# Side-chain variants of a minibinder against DinB

The target was the damage-inducible protein DinB from Alphaproteobacteria: MLETFALLADYNAWANGRLYEAVAALSEADYRADHGAFFRSLEGTLNHLVVTDRVWLARFQGEQGPRDPLDAIVCPTFEALRAARAVEDARLIAFVAGLDADTIAATIRYRTLSTPMIIEQRLGDTIAHLFNHQTHHRGQAHALLTRITGEAPSLDLLVFQRLTGRGVRVEPVPA

The starting design was a 74-residue minibinder: MSEREQVLLLVVEVQVLIGKINGDLEAFEKRYNELKAKFEEMKKEGMFTPEEIKALEAVFNIMKRYLKRRKSLQ

Co-folded model of the target and the binder:
């Protein structure tokens, strides 16, 4: 479990780096355009991911998280958003690197943002949710990028694993 | 540029670089060496929190492992 979380945190930074580089090449109009996605635009989708990651990272550490609406635009420019994304990716990597089996199995307690409820949940399961949620909305952003430009960079976890040698052995085919 | 602005710029530059894994190896390594040297200089000057050092070292380690792997395959 620990090794998988470390892999997913490292992958998340790579995938966001690739996606944000492609988005950086877009006009501001294309970045902001409402394409009818769940969070409307690339701007909306990518801001949502920063909002939720900040909330979850606070919850993981027993802290009061930001109370922004889930659809808030917390970064007024793409450049500000890219900086925020980079900070959160690095924080996720460092947080996961500090985990052990006992902390993953431990319960965290947090208050929901919409309907006021107190939730107790295994830390490991909430970490799994964060990475799954990232992949879900990053996929929506990837689809929007493809719609706008006709192409988008591969974000396959397997590609990252092979490039970085994570649990992978590569041998030439014998002659 | 203030110290905090320099730290934020470095974090962004490192994020840009990690996204270029699977790109031009020579360009990647040159940029890695530049950013790593800048990080070490800024760290020596006390410009980072302990949390920032931990995070940046982890990201540089990912890229270092990638470089080592790519070079051994060439």
């Amino acid at each position: 479990m620990l090794e998988t979380f470390a892999l997913l945190a490292d992958y998340n930074a790579w995938a966001n780096g690739r996606l944000y580089e492609a988005v950086a090449a877009l006009s501001e109009a294309d970045y902001r355009a409402d394409h009818g996605a769940f969070f409307r635009s690339l701007e909306g989708t990518l801001n949502h991911l920063v909002v939720t990651d900040r909330v979850w990272l606070a919850r993981f550490q027993g802290e009061q998280g930001p109370r922004d609406p889930l659809d808030a635009i917390v970064c007024p420019t793409f450049e500000a958003l890219r900086a925020a994304r980079a900070v959160e990716d690095a924080r996720l990597i460092a947080f996961v690197a500090g985990l052990d089996a006992d902390t993953i199995a431990a319960t965290i307690r947090y208050r929901t943002l919409s309907t006021p409820m107190i939730i107790e949940q295994r830390l490991g399961d909430t970490i799994a949710h964060l990475f799954n949620h990232q992949t879900h909305h990053r996929g929506q952003a990837h689809a929007l990028l493809t719609r706008i430009t006709g192409e988008a960079p591969s974000l396959d976890l397997l590609v990252f694993q092979r490039l970085t040698g994570r649990g992978v052995r590569v041998e030439p085919v014998p002659a | 540029m203030s110290e905090r602005e320099q730290v934020l710029l470095l974090v962004v530059e490192v994020q840009v670089l990690i996204g270029k894994i699977n790109g031009d190896l020579e360009a990647f390594e040159k940029r890695y060496n530049e950013l790593k040297a800048k990080f070490e200089e800024m760290k020596k000057e006390g410009m980072f929190t302990p949390e920032e050092i931990k995070a940046l070292e982890a990201v540089f380690n990912i890229m270092k492992r990638y470089l080592k792997r790519r070079k051994s395959l060439q």

The site comprised helical stretches of the target around Asp10–Glu21 and Arg82–Ala94, the latter rich in alanine, and a helix end and loop at Phe160–Arg166. The binder faced it with helices 1 and 3 and the loop following helix 1. All structures and binding outcomes were computed rather than measured.

Each variant was made from, and compared with, the best design at that point, called the reference. Residues belong to the binder unless marked as the target's.

## 1. Position 54

With tyrosine in place of Lys54, the binder was predicted to bind far worse. This helix 3 residue traded target Ala94 for target Ala97, while Val11, Ile21 and Val59 lost contacts, suggesting that the ring shifted the binder. The starting design remained the reference.

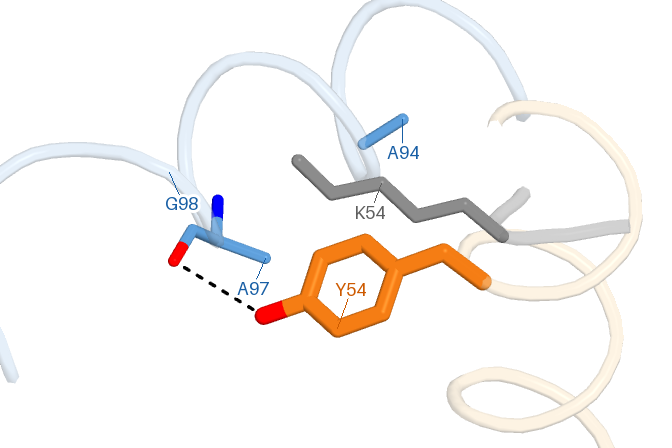
Tyrosine (orange) in place of Lys54 (gray), with target Ala94, Ala97 and Gly98 (blue). Dashes in these pictures mark polar contacts in a single prediction; the description keeps to bonds found in a majority of the models.

## 2. Positions 11 and 18

Phenylalanine in place of both Val11 and Ile18 gave much tighter predicted binding. On helix 1, Phe11 kept target Ala86 and Val87 and added Ala90, while Phe18 extended from target Ala13 to Asp10 and Trp14. The rings probably covered this alanine-rich surface more fully than the smaller branched chains had. Both changes were carried forward.

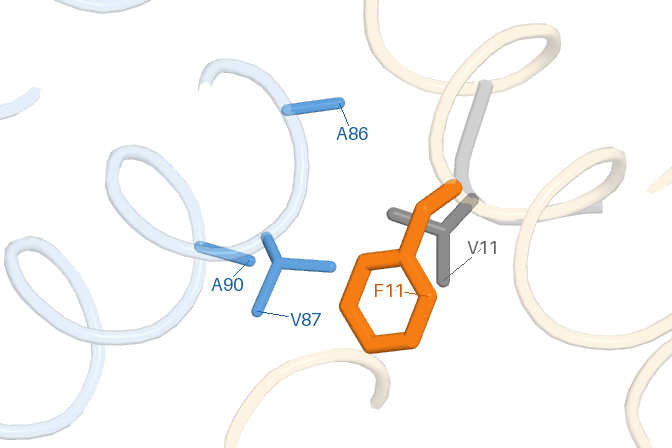
Phenylalanine in place of Val11, with target Ala86, Val87 and Ala90.

## 3. Positions 8 and 58

In the variant with arginine in place of Leu8 and proline in place of Ala58, modelled binding was greatly diminished. Arg8 lay against target Ala83, which leucine had only grazed. Pro58 kept target Ala94 but lost Ile93. Lacking a backbone amide hydrogen, proline may have distorted helix 3, although neither change was tested alone.

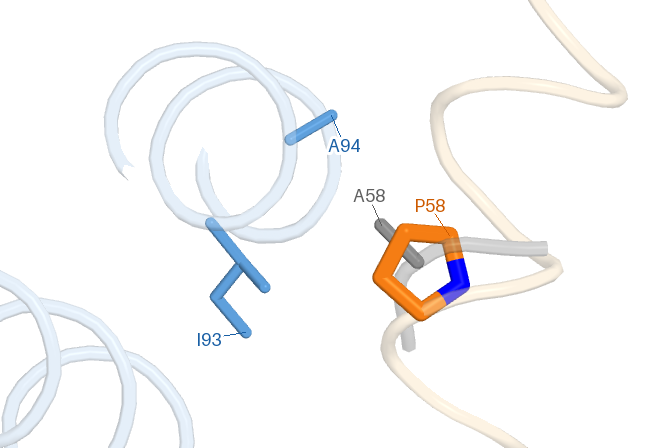
Proline in place of Ala58, with target Ile93 and Ala94.

## 4. Positions 11 and 51

Tyrosine in place of Phe11, with arginine in place of Glu51, had essentially no computed effect. Tyr11 covered the same target residues as phenylalanine. Position 51 exchanged a salt bridge to target Arg91 for one to target Glu63, perhaps compensating for the charge reversal. The reference was unchanged.

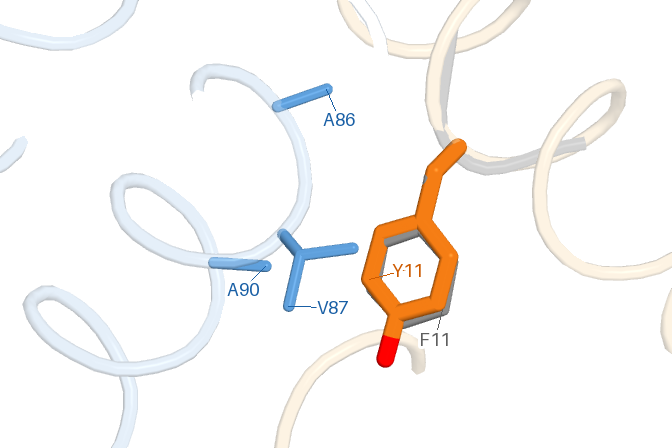
Tyrosine in place of Phe11, with target Ala86, Val87 and Ala90.

## 5. Positions 11 and 18

With tryptophan in place of Phe11 and lysine in place of Phe18, the binder was expected to bind far worse. It could not be placed reliably, so its contacts were unknown. Tryptophan may have been too bulky, or lysine poorly suited to the nonpolar patch at target Ala13 and Trp14.

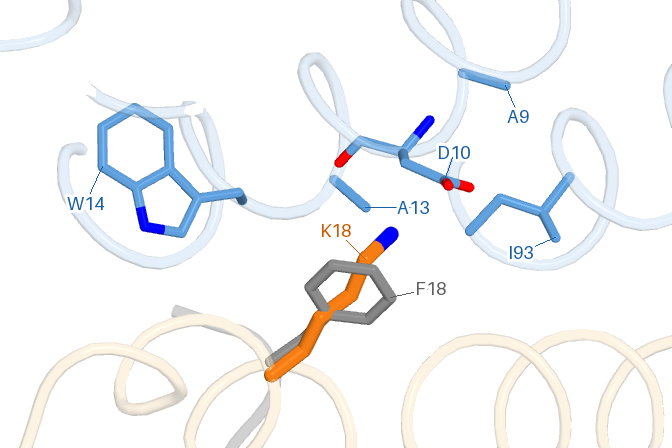
Lysine in place of Phe18, overlaid on the reference pose, with target Ala9, Asp10, Ala13, Trp14 and Ile93.

## 6. Position 19

Glutamate in place of Gly19 gave much looser predicted binding. Glycine had lightly touched target Trp14, Gly17 and Arg18, and the variant had no dependable binding geometry. Helix 1 probably passed too close to the target here to admit a long, charged side chain.

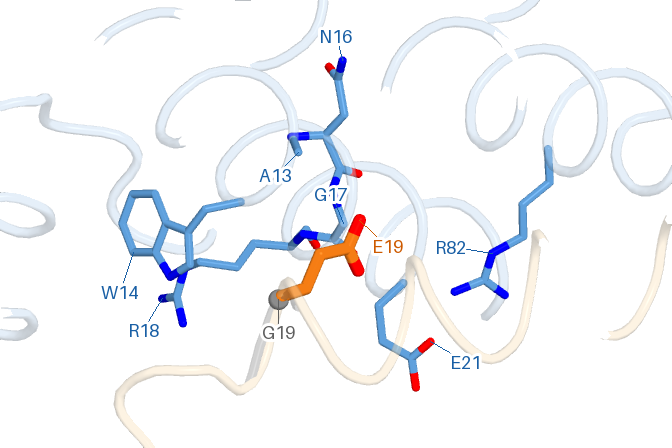
Glutamate in place of Gly19, overlaid on the reference pose, near target Trp14, Gly17 and Arg18.

## 7. Position 58

In the variant with tyrosine in place of Ala58, modelled binding was sharply diminished. Alanine had nestled against target Ile93 and Ala94, whereas tyrosine met target Val87. Asn22 lost target Leu163, and Arg69 lost its hydrogen bond to the backbone of target Thr164. The ring apparently displaced the binder for lack of room.

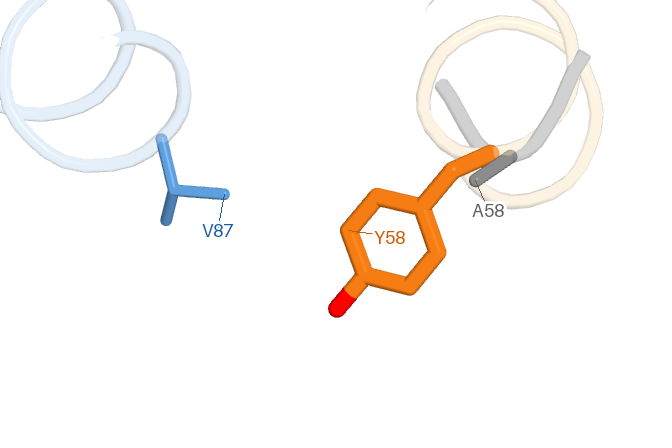
Tyrosine in place of Ala58, with target Val87 and the reference binder overlaid on the new pose.

## 8. Positions 15 and 59

Leucine in place of Gln15, with isoleucine in place of Val59, had an unfavorable computed effect. Leu15 kept target Ala86 but lost Gly17, while Ile59 reproduced valine's contacts with target Ala90 and Ile93. Ala58 and Tyr66 also lost contacts, and Arg69 its hydrogen bond. Removing glutamine's polar amide was one possible cause, but the changes were not separated.

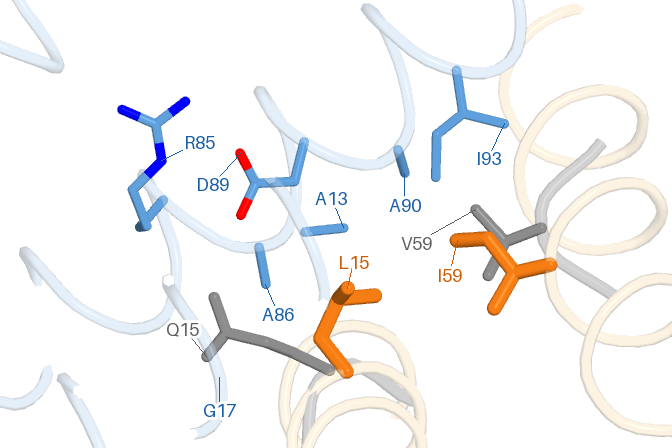
Leucine in place of Gln15 and isoleucine in place of Val59, near target Gly17, Ala86, Ala90 and Ile93.

## 9. Positions 19 and 21

With proline in place of Gly19 and lysine in place of Ile21, the binder was predicted to bind far worse. No trustworthy complex emerged. Proline may have disrupted the end of helix 1, and lysine put a charge where isoleucine had skimmed target Trp14, Phe160 and Thr164.

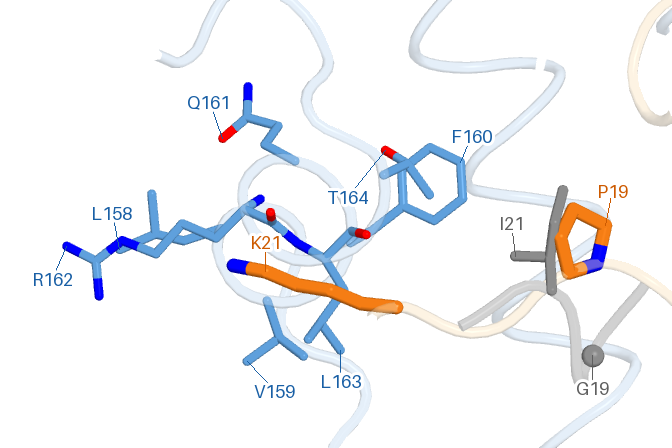
Proline in place of Gly19 and lysine in place of Ile21, overlaid on the reference pose, with target Leu158–Thr164.

## 10. Position 69

Phenylalanine in place of Arg69 gave tighter predicted binding. Arginine, late in helix 3, had hydrogen-bonded to the backbone of target Thr164 and touched target Gly165. The ring instead lay across target Leu163, Thr164, Gly165 and Val170. Broader nonpolar packing probably outweighed the lost bond, and the change was carried forward.

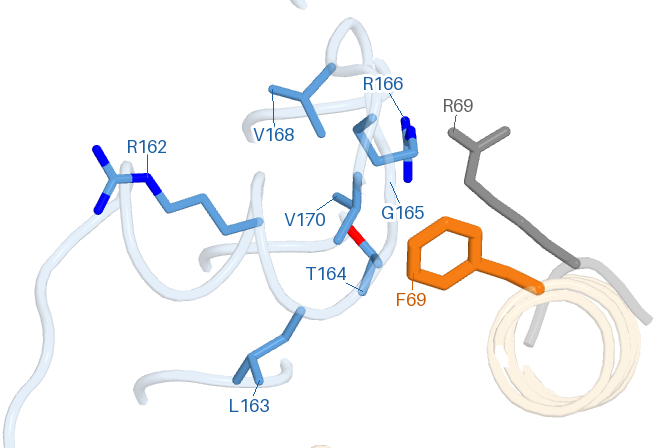
Phenylalanine in place of Arg69, near target Leu163, Thr164, Gly165 and Val170.

## 11. Position 22

In the variant with leucine in place of Asn22, modelled binding was diminished. Either side chain at this loop position rested against target Leu163, so the contacts did not explain the decline.

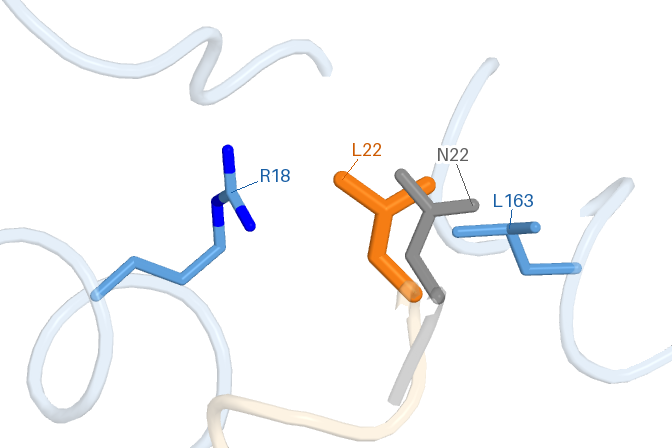
Leucine in place of Asn22, with target Arg18 and Leu163.

## 12. Position 22

The computed effect of lysine in place of Asn22 was about neutral. Contact with target Leu163 persisted. Set beside the leucine result, this suggested a partly exposed position that tolerated polar groups better. The reference kept asparagine.

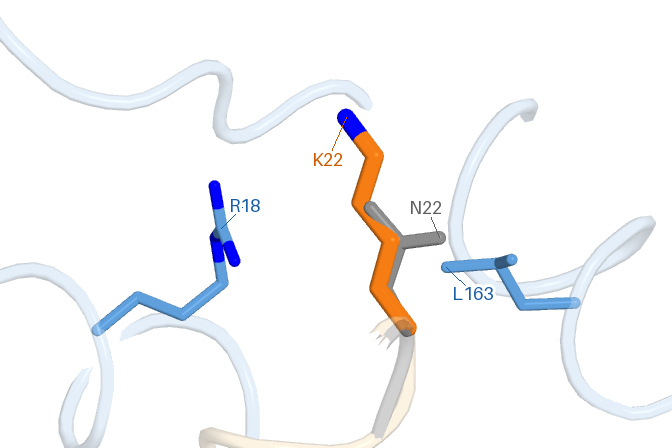
Lysine in place of Asn22, with target Arg18 and Leu163.

## 13. Positions 18 and 62

With lysine in place of Phe18 and tyrosine in place of Ile62, the binder was expected to bind far worse. The old side chains had together covered target Asp10, Ala13, Trp14 and Ile93, but neither replacement held a consistent contact. The cost of burying a charge, a hydroxyl or both may have unseated the binder.

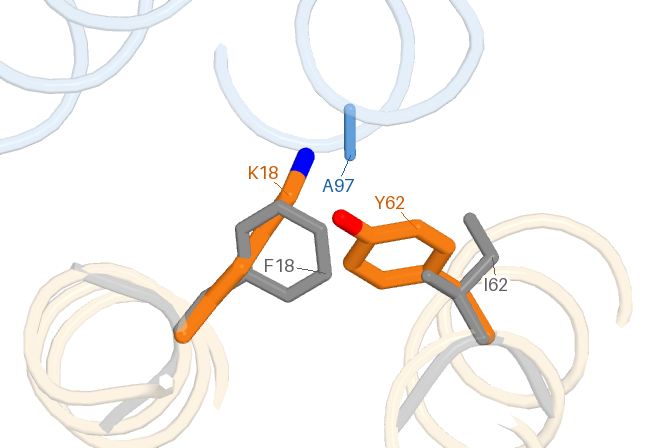
Lysine in place of Phe18 and tyrosine in place of Ile62, with target Ala97 and the reference binder overlaid on the new pose.

## 14. Positions 15 and 55

Aspartate in place of Gln15, with valine in place of Ala55, gave much looser predicted binding. Glutamine had hydrogen-bonded to target Asp89, whereas aspartate set a like charge beside it. Val55 extended from target Ala90 to Arg91 and Ala94. Repulsion was a plausible cause, though crowding by valine could not be excluded.

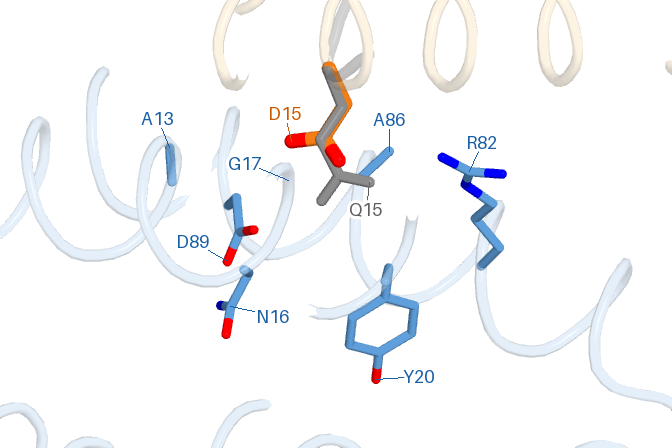
Aspartate in place of Gln15, near target Gly17, Ala86 and Asp89.

## 15. Positions 54 and 62

In the variant with alanine in place of Lys54 and leucine in place of Ile62, modelled binding was preserved. Position 54 only brushed target Ala94 either way. Leu62 kept target Ile93 and lost Asp10, perhaps offset by new hydrogen bonds from Gln15 to the target backbone. Neither change was retained.

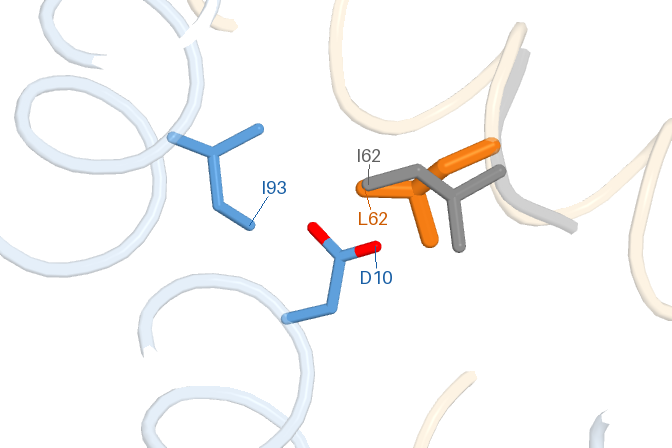
Leucine in place of Ile62, with target Asp10 and Ile93.

## 16. Positions 18 and 63

Isoleucine in place of Phe18, with leucine in place of Met63, had no appreciable computed effect. Ile18 kept target Ala13 and Trp14 but lost Asp10, which formed a salt bridge with binder Arg65. Position 63 had no persistent target contact either way. The result hinted that Phe11 had contributed more than Phe18 in variant 2. The reference was unchanged.

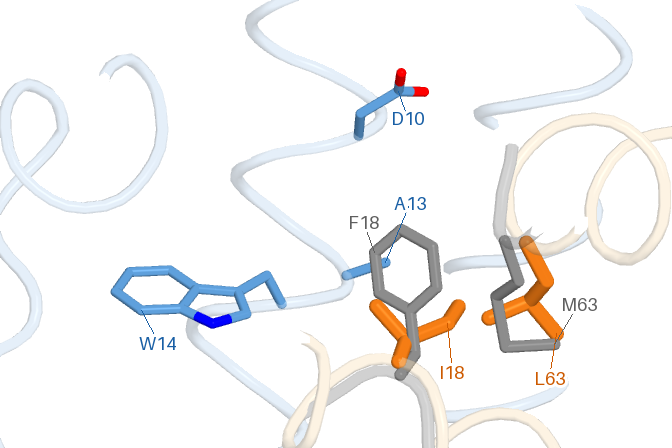
Isoleucine in place of Phe18 and leucine in place of Met63, with target Asp10, Ala13 and Trp14.

## 17. Positions 22 and 62

With glycine in place of Asn22 and phenylalanine in place of Ile62, the binder was predicted to bind better. Gly22 largely withdrew from target Leu163. Phe62 kept target Asp10 and exchanged target Ile93 for Phe160, while binder Phe18 shifted from target Asp10 to Ile93. Gln15 moved its hydrogen bonding from target Asp89 to Arg82. This repacking may have produced the gain, which could not be assigned to either change. Both were carried forward.

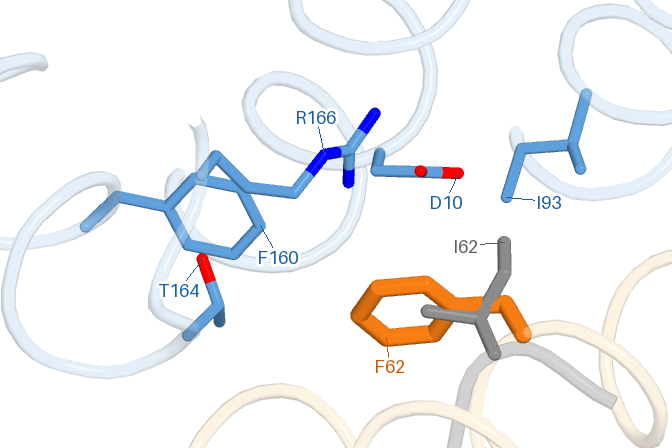
Phenylalanine in place of Ile62, near target Asp10, Ile93 and Phe160.

## 18. Positions 66 and 69

Alanine in place of Tyr66, with valine in place of Phe69, gave looser predicted binding. Ala66 no longer reached target Thr164, and Val69 touched that residue but lost target Gly165. The smaller side chains probably left the target loop less well covered, and neither was retained.

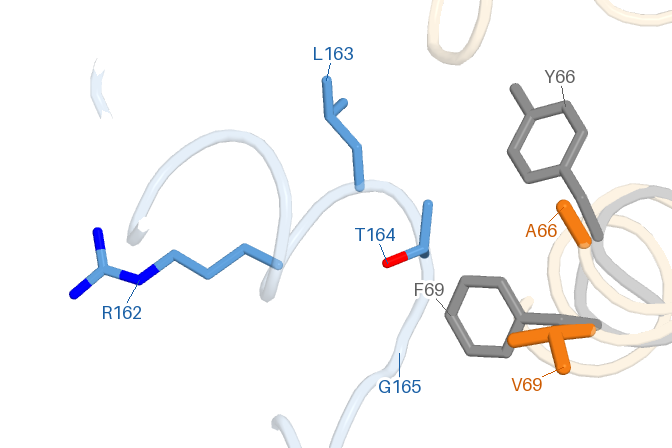
Alanine in place of Tyr66 and valine in place of Phe69, with target Arg162–Gly165.

## The best design and what the predictions favored

Variant 17 was the best overall, with far better predicted binding than the start. It carried Phe11, Phe18, Gly22, Phe62 and Phe69 in this sequence: MSEREQVLLLFVEVQVLFGKIGGDLEAFEKRYNELKAKFEEMKKEGMFTPEEIKALEAVFNFMKRYLKFRKSLQ

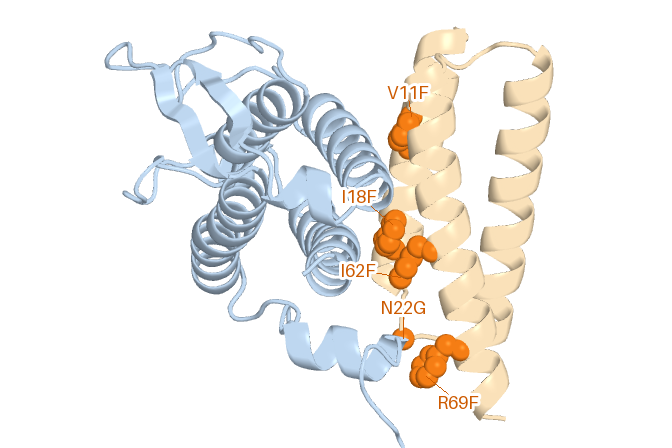
The final complex, with the target pale blue, the binder pale orange and side chains differing from the start as orange spheres.

The predictions favored a largely nonpolar binder face that combined rings with small residues. On helix 1, phenylalanine or tyrosine at position 11 suited target Ala86, Val87 and Ala90, and phenylalanine or isoleucine at 18 suited target Ala13 and Trp14. On helix 3, Phe62, introduced together with Gly22, reached target Phe160, while Tyr66 and Phe69 covered the target loop around Thr164. Gly19 and Ala58 fitted where space appeared tight, and Ala55 and Val59 lay against target Ala90. Polar contacts came from Gln15, hydrogen-bonded to target Arg82, and Glu51, paired with target Arg91.

The predictions disfavored glutamate at binder position 19, leucine at 22 and tyrosine at 54 or 58. Paired changes argued, less directly, against proline in the contacting helices, lysine at 18, an acidic residue beside target Asp89, and small side chains at both 66 and 69.